Mutating a minibinder against a Streptomycetaceae transposase domain

The target was the transposase IS204/IS1001/IS1096/IS1165 DDE domain-containing protein from Streptomycetaceae.

Target sequence: MPSRAVRADMPSPRKITAWTMRPRETLTDSQNERLLQVRLACPDITRACDLARAFADLVRHQRGYLLLEWIRQAEQDAPKPMKGFAGFLRQDLDAVTAGLTLPWSSGVIEGHVNRVRTLKRAMYGRASFELQRTRILTQP

Starting binder: SLAALIERLREGDLSEEEREEIARQIQRKLFKLYEMFLLNFFYGIFGESDDDADEARDYFLRNA

Predicted starting complex, target first:
């Protein structure tokens, strides 16, 4: 169940959204710490946050060739609303992909394999984050 | 709307400049749609105000 178990001192949904959609390097240490506290308080959203950041990155950089893989990952294990968003994109996959792909940039095509690896790592970075969180939570 | 932009892209014989402009509009629209989707999503989990979530959802429905 979605719940109001979130502590009152958590950042607002507007801040969480804004910080998740921004490039990671633009966030202050305080913003990153507050996002970490959200993930620790609500472990079930970690995957959604990773997928959300990965989507924002692929749109920002017009990496349309990564869209199908993002959709597959979201359909596999994202929360239900995000699976719905992936299905919405899938209805017009070819056109959305084309709109997110620079038509005259052959450099995008050459970087495809490396960028797929980067996207997969971002979407599965939860394992690294979970390991870090376990150390934090088990320390005296 | 995103649907209208997609239809324009699919209709055919656009110049490369026109196609690039439509692609930029699709990028901007999709980024905004995703922002509204995420806002609605996070309000459903953490928020106490349904009005903000409804506003984001309404934007999404109007512009998808």
């Amino acid at each position: 169940m979605p719940s109001r178990a979130v502590r009152a001192d958590m950042p607002s949904p507007r801040k969480i959204t804004a910080w998740t959609m921004r490039p990671r390097e633009t966030l202050t240490d305080s913003q990153n710490e507050r996002l970490l506290q959200v993930r620790l308080a609500c472990p079930d959203i970690t995957r959604a946050c990773d997928l959300a950041r990965a989507f924002a990155d692929l749109v920002r950089h017009q990496r349309g060739y990564l869209l199908l893989e993002w959709i597959r990952q979201a359909e596999q294990d994202a929360p239900k609303p995000m699976k719905g968003f992936a299905g919405f994109l899938r209805q017009d996959l070819d056109a959305v992909t084309a709109g997110l792909t620079l038509p005259w940039s052959s450099g995008v095509i050459e970087g495809h394999v490396n960028r797929v690896r980067t996207l997969k790592r971002a979407m599965y970075g939860r394992a690294s984050f979970e390991l870090q969180r376990t150390r934090i939570l088990t320390q005296p | 709307s995103l649907a209208a932009l997609i239809e324009r892209l699919r209709e055919g014989d656009l110049s490369e400049e026109e196609r690039e402009e439509i692609a930029r509009q699709i990028q901007r629209k999709l980024f905004k749609l995703y922002e509204m989707f995420l806002l609605n999503f996070f309000y459903g989990i953490f928020g106490e105000s349904d009005d903000d979530a409804d506003e984001a959802r309404d934007y999404f429905l109007r512009n998808a």

All structures and changes in binding were computed predictions, and none was measured in the lab.

Predicted affinity for the target after the binder mutations E20Y and L30I was greatly reduced. Leu30, on the binder's second helix, had rested against target Phe55 and Leu100. Ile30 kept both and reached Val96, while position 20 still only grazed the target. Farther away, binder Phe60 left target Phe85 and Phe88, and binder Asp52 lost its salt bridge to target Arg14. Isoleucine branches closer to the backbone and may have altered how the helix sat, though neither mutation was tested alone.

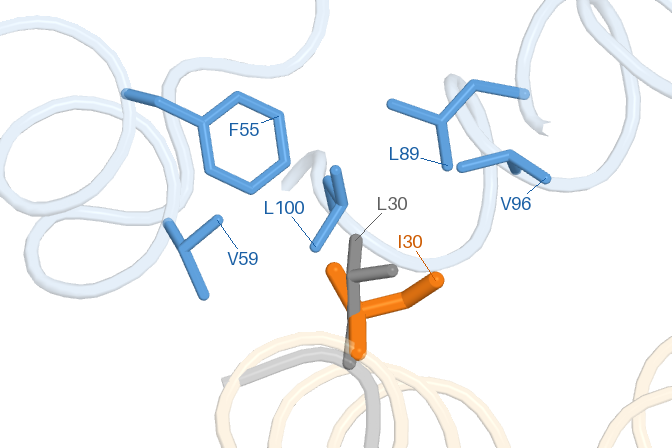
L30I near target Phe55, Val96 and Leu100, with the old side chain gray, the new one orange and target residues blue. Only one of the repeated predictions is pictured each time, with dashes for its possible hydrogen bonds; a bond that most other predictions lack is treated as absent in the text.

The A23L/F31V variant showed far poorer predicted binding than the starting design. Binder Ala23 had sat against target Gly99, and binder Phe31 had covered target Met21, Ala56, Val59 and Arg60. The variant could not be placed reliably, so its contacts were unknown. Leucine may have crowded the first site, or valine underfilled the second.

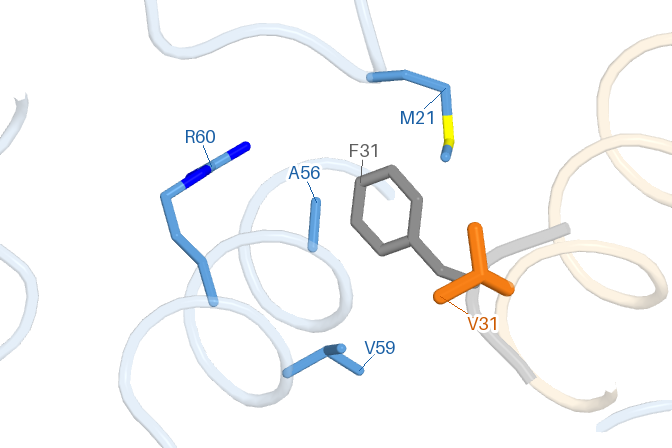
F31V beside target Met21, Ala56, Val59 and Arg60.

With E20F and L38S in the binder, predicted affinity held roughly steady. Binder Leu38 had nestled among target Thr17, Met21 and Ala52, whereas the small, polar serine only brushed Thr17 and Met21. Phe20 found no lasting partner. The binder docked differently, so the tie did not show that leucine was dispensable in the original arrangement. Neither mutation was kept.

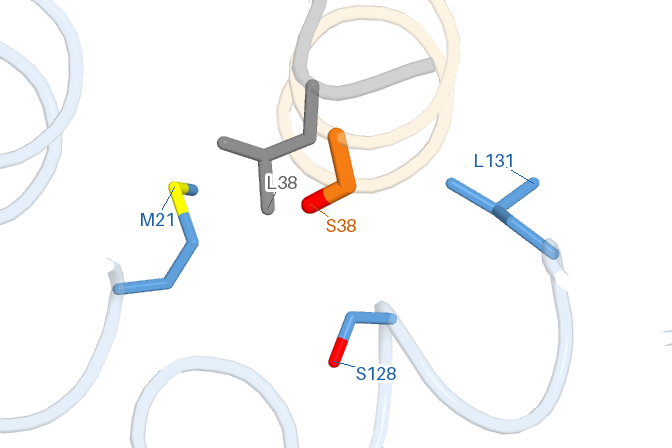
L38S with target Met21, Ser128 and Leu131, the old binder superimposed on the new pose.

The E35L/L38S variant brought no appreciable gain or loss in predicted binding and was set aside. Again the binder sat differently. Binder Glu35 had touched target Met21, but Leu35 met Leu119 and Ile136, while Ser38 retained only Met21. The new hydrophobic contacts may have offset what serine gave up.

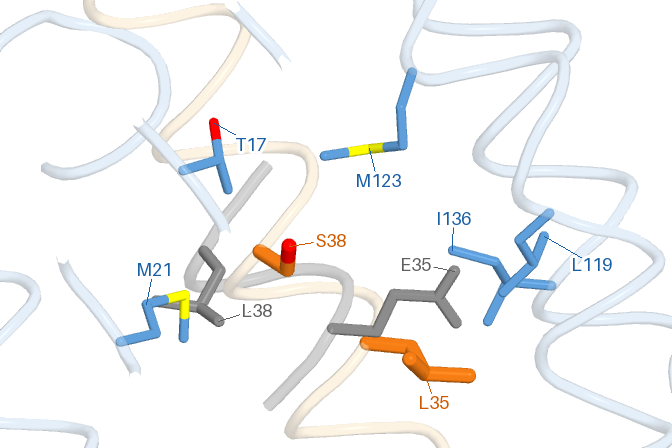
L38S and E35L with target Thr17, Met21, Leu119 and Ile136, the old binder overlaid on the new pose.

The mutations R10W and A64V were made next, and the predicted outcome was a decline in binding. Arg10, on the binder's first helix, had formed salt bridges with target Asp92 and Asp94. Tryptophan lay against Ala95 and Ala98 instead, with no charge to offer the acidic pair, which plausibly explained the loss. At the binder's tail, Val64 touched target Phe88 as alanine had.

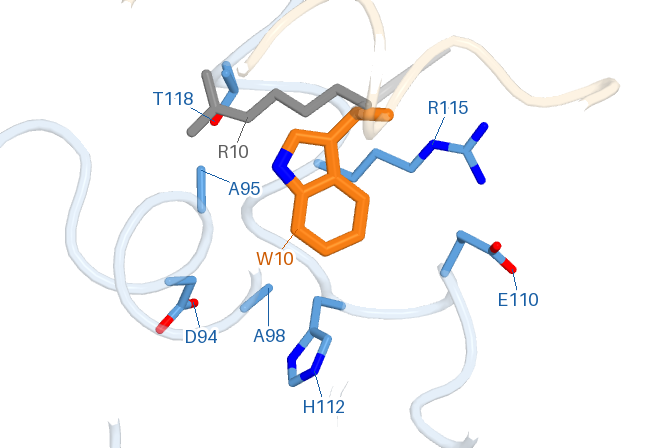
R10W near target Asp94, Ala95 and Ala98, with the old binder laid onto the new pose.

The L30F/E35P variant was expected to bind much more weakly than the starting design. No dependable complex emerged. Phenylalanine may have been too bulky for binder Leu30's place beside target Phe55 and Leu100. Proline, replacing the glutamate next to target Met21, cannot donate a backbone hydrogen bond and probably disturbed the binder's second helix.

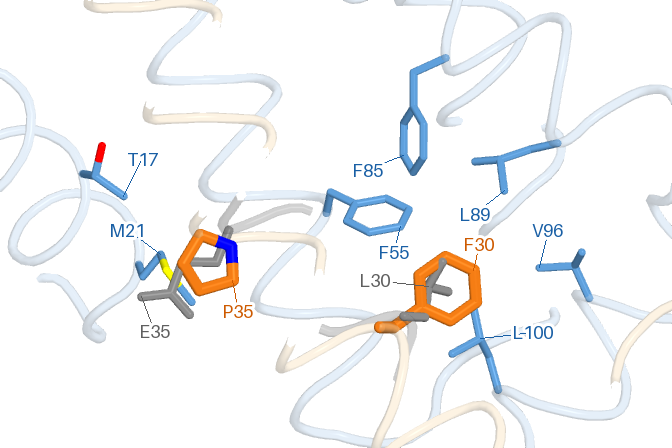
L30F and E35P among target Thr17, Met21, Phe55 and Leu100.

Predicted affinity after L30F and F60W was sharply reduced, and the binder's placement was again uncertain. Phe60, on the binder's third helix, had lain against target Phe85 and Phe88. Both mutations enlarged side chains that already touched the target, so crowding was a possible cause. This time no proline was involved, which added to the suspicion on Phe30 without isolating it.

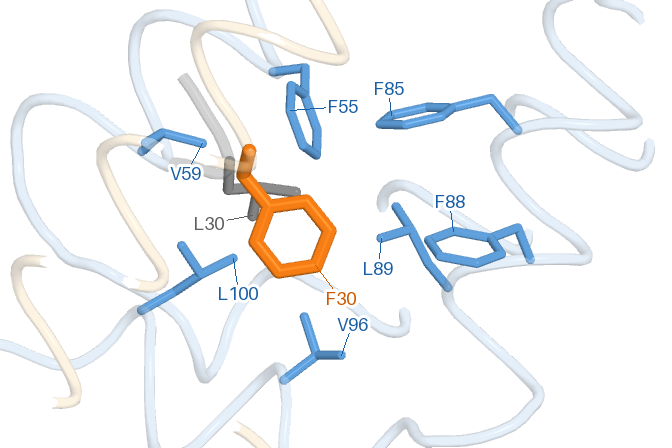
L30F surrounded by target Phe55, Phe85, Leu89, Val96 and Leu100.

The F31L/F41L variant showed much poorer modelled binding. Binder Leu31 kept target Ala56 and Val59 but no longer reached Met21 or Arg60. Binder Phe41 had spanned target Ala48, Pro79 and Pro81, of which leucine held only Pro81. Binder Gln27 also loosened from target Gln62 and Leu100. Shrinking both rings together seemed to leave too much surface uncovered.

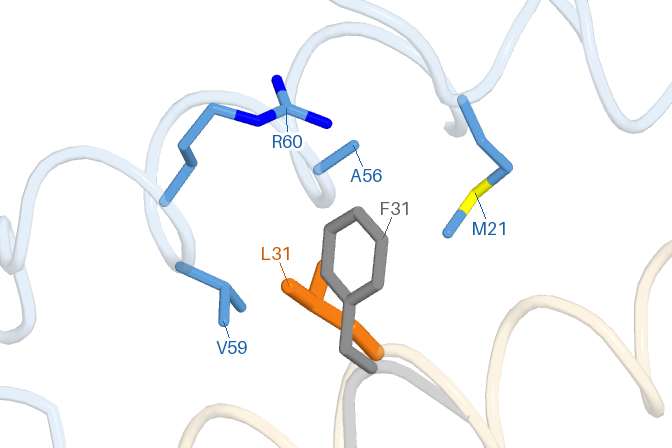
F31L facing target Met21, Ala56, Val59 and Arg60.

When the binder carried L2A and F46V, its predicted affinity fell steeply. Binder Leu2 had touched target Phe88, and binder Phe46 had filled a hydrophobic patch formed by target Ile16, Val38, Cys42 and Ile45. The new contacts were too uncertain to interpret, but trimming nonpolar side chains at opposite ends of the interface may have removed needed support.

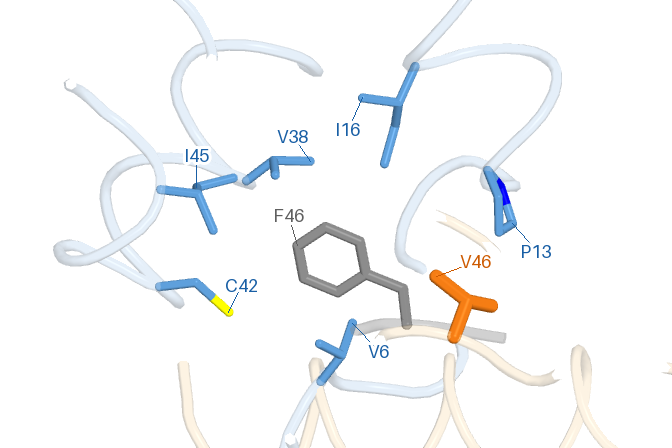
F46V near target Ile16, Val38, Cys42 and Ile45, with the variant overlaid on the earlier design's pose.

The Q27L/L39P variant was predicted to bind far worse and was dropped. Binder Gln27 had hydrogen-bonded to target Gln62 and the backbone of Val59 and Arg60, which a leucine side chain cannot do. Binder Leu39 had leaned on target Arg14 and Thr17, and proline there risked kinking the helix. With no credible docking arrangement, both explanations remained inferences.

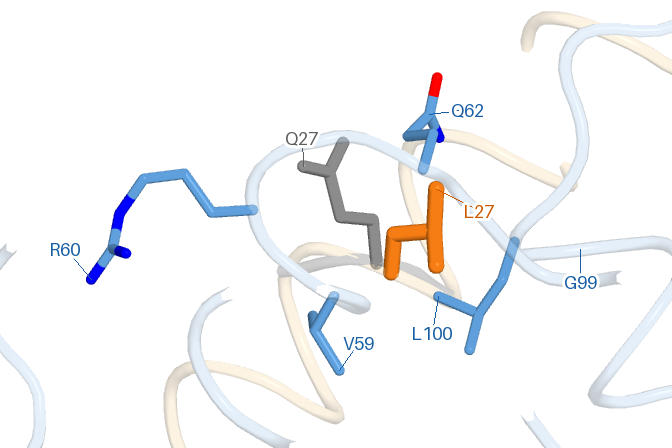
Q27L beside target Val59, Arg60 and Gln62, with the variant superimposed on the earlier design's pose.

The mutations Q27R and Y34M followed, and the predicted outcome was an improvement in binding. Binder Arg27 gave up glutamine's hydrogen bonds but made one to the backbone of target Gly99, while lying along Val59, Gln62 and Leu100. Binder Met34 kept tyrosine's partners, target Ala52, Phe55 and Phe85, and added Met21, Trp70 and Met82. The flexible methionine may have fitted this hydrophobic pocket better than a rigid ring with a hydroxyl, though the credit could not be divided between the mutations. This variant became the best design so far, and both were carried forward.

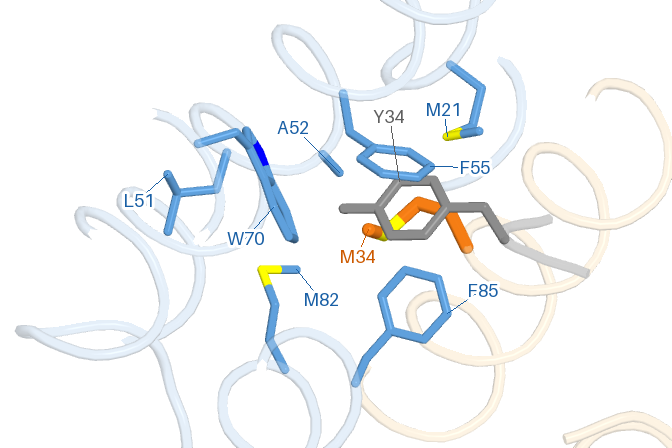
Y34M among target Met21, Ala52, Phe55, Trp70, Met82 and Phe85.

The E20Q/L30N variant was expected to bind much more weakly than the best design so far. Binder Gln20 skimmed target Trp104 just as glutamate had. Asn30 kept target Phe55 but lost Leu100, and binder Arg27 lost its hydrogen bond to target Gly99. A polar amide in nonpolar surroundings was the likelier culprit.

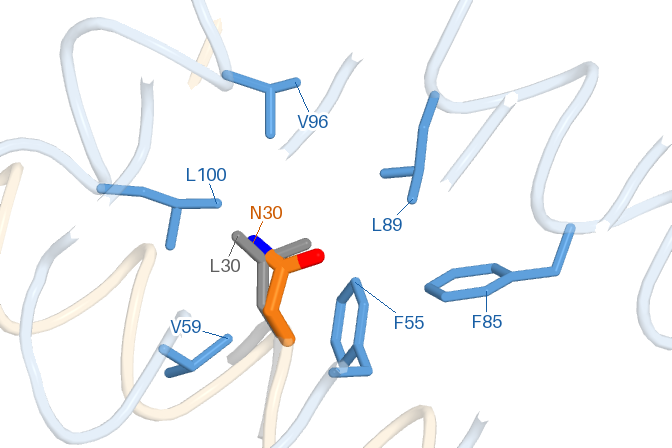
L30N beside target Phe55, Val96 and Leu100.

Predicted affinity after L30Y and L33A was greatly reduced. Binder Tyr30 left target Phe55 and lay against Leu89, Val96 and Leu100, while Ala33 still touched target Phe85 as leucine had. The binder's first helix lost contacts with target Phe88, Asp92 and Ala95, suggesting that the larger ring had displaced it. Branched, polar and aromatic replacements for Leu30 had all accompanied large predicted losses, although always alongside another mutation.

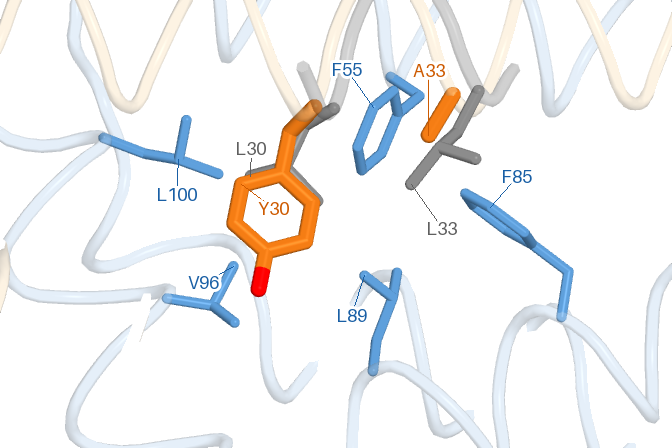
L30Y and L33A with target Phe55, Phe85, Leu89, Val96 and Leu100.

The F37L/F42L variant showed better predicted binding than the best design so far and replaced it. Binder Leu37 kept target Phe85 and added Pro81. Binder Leu42 held target Pro13, Ile16 and Ile45 but gave up Thr17 and Cys49. Elsewhere, binder Ile6 reached target Val96, and binder Ala23 and Arg27 engaged target Leu102, the arginine through a hydrogen bond to its backbone. The smaller side chains may together have let the helix settle more closely. Both were carried forward.

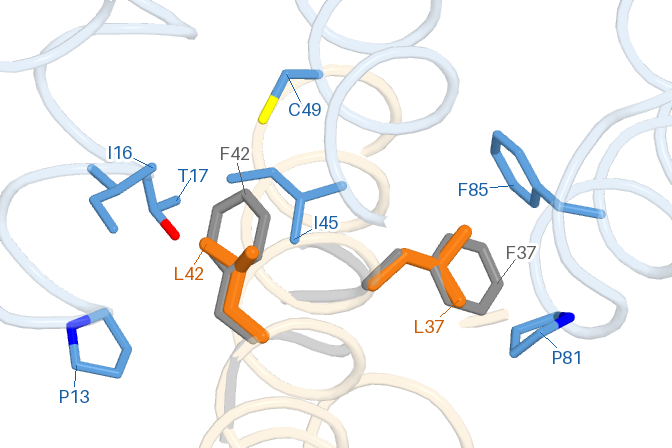
F42L and F37L with target Pro13, Ile16, Ile45, Pro81 and Phe85.

With L9F and L38M added, predicted affinity stayed about level. Binder Phe9 kept target Ala98 and gained Gly99, which binder Ile26 lost. Met38 retained target Thr17, Ala48, Cys49 and Ala52 but not Thr20 or Met82. These looked like roughly even exchanges, and neither mutation was kept.

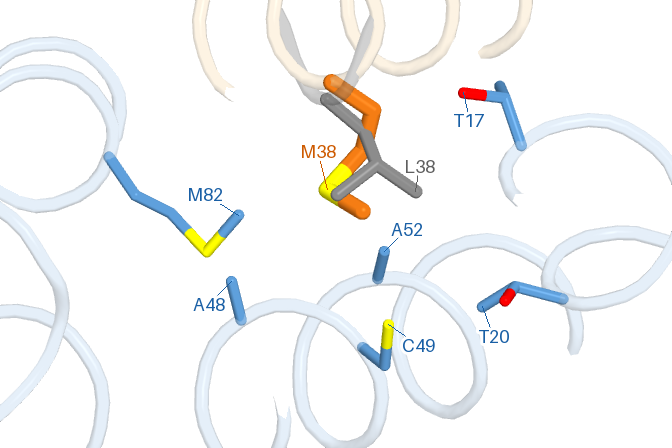
L38M among target Thr17, Thr20, Ala48, Cys49, Ala52 and Met82.

The F31H/Y43E variant gave no real gain or loss in predicted binding and was not adopted. Binder His31 held target Met21 but lost Ala56 and Val59. Glu43 still touched target Pro13 but lacked tyrosine's hydrogen bond to Arg14, and binder Asp52 lost its salt bridge to that arginine. New contacts from binder Leu30 to target Phe85 and binder Met34 to target Met82 may have compensated, but the contacts did not clearly explain the tie.

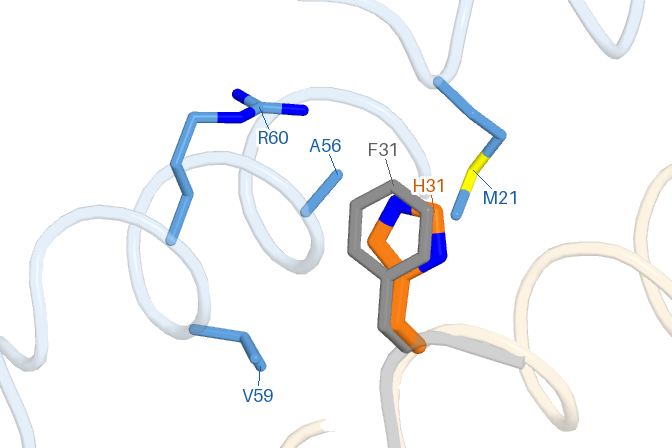
F31H next to target Met21, Ala56, Val59 and Arg60.

The mutations L38M and Y59A were made, and the predicted outcome was essentially no change in binding. Binder Met38 kept leucine's partners apart from target Thr20, and binder position 59 had no stable target contact before or after. The salt bridge from binder Asp52 to target Arg14 again disappeared at no evident cost. Methionine appeared to be an adequate substitute for leucine, but neither mutation was retained.

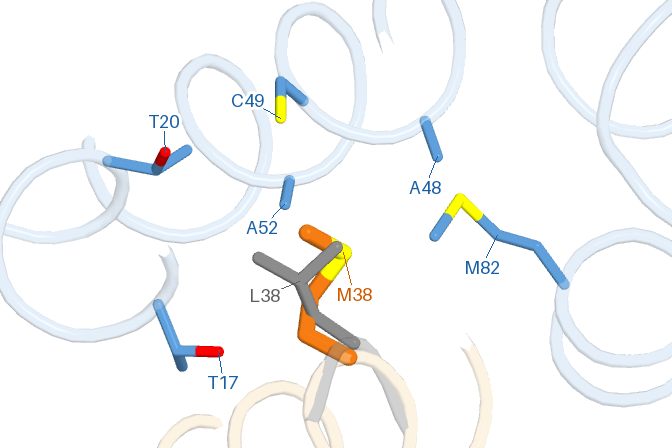
L38M with target Thr17, Ala48, Cys49, Ala52 and Met82.

The best design overall carried Q27R, Y34M, F37L and F42L. It was predicted to bind better than the starting design, with a confidently modelled interface.

Final binder: SLAALIERLREGDLSEEEREEIARQIRRKLFKLMEMLLLNFLYGIFGESDDDADEARDYFLRNA

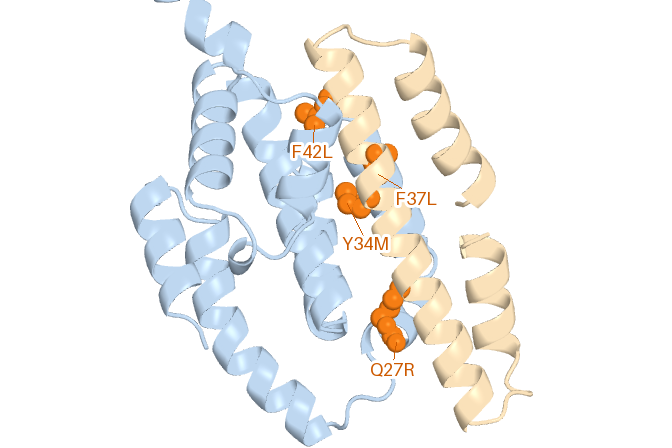
The whole final complex, with the target pale blue, the binder pale orange and side chains that differ from the start as orange spheres.

For this target, the predictions favored an unbroken second helix laying nonpolar side chains along a largely hydrophobic face. At its center they favored binder Leu30 against target Phe55, Val96 and Leu100, Met34 in the pocket by target Trp70 and Phe85, and leucine or methionine at binder position 38 near target Ala52. Leucines at binder positions 37 and 42 together did better than phenylalanines, while the best design kept rings at 31, 41 and 46, with histidine tolerated at 31 in one variant. At the polar margins, the predictions favored binder Arg27 reaching the backbone of target Gly99 and Leu102, and binder Arg10 pairing with target Asp92. The polar contacts with target Arg14 seemed less essential.

The predictions argued against replacing binder Leu30, putting proline in the second helix, removing the charge at position 10, or shrinking Phe31 with Phe41 or Leu2 with Phe46. Serine at position 38 came with a different pose in both variants that carried it. Because every variant combined two mutations, these preferences were firmer for the pairs than for any single residue.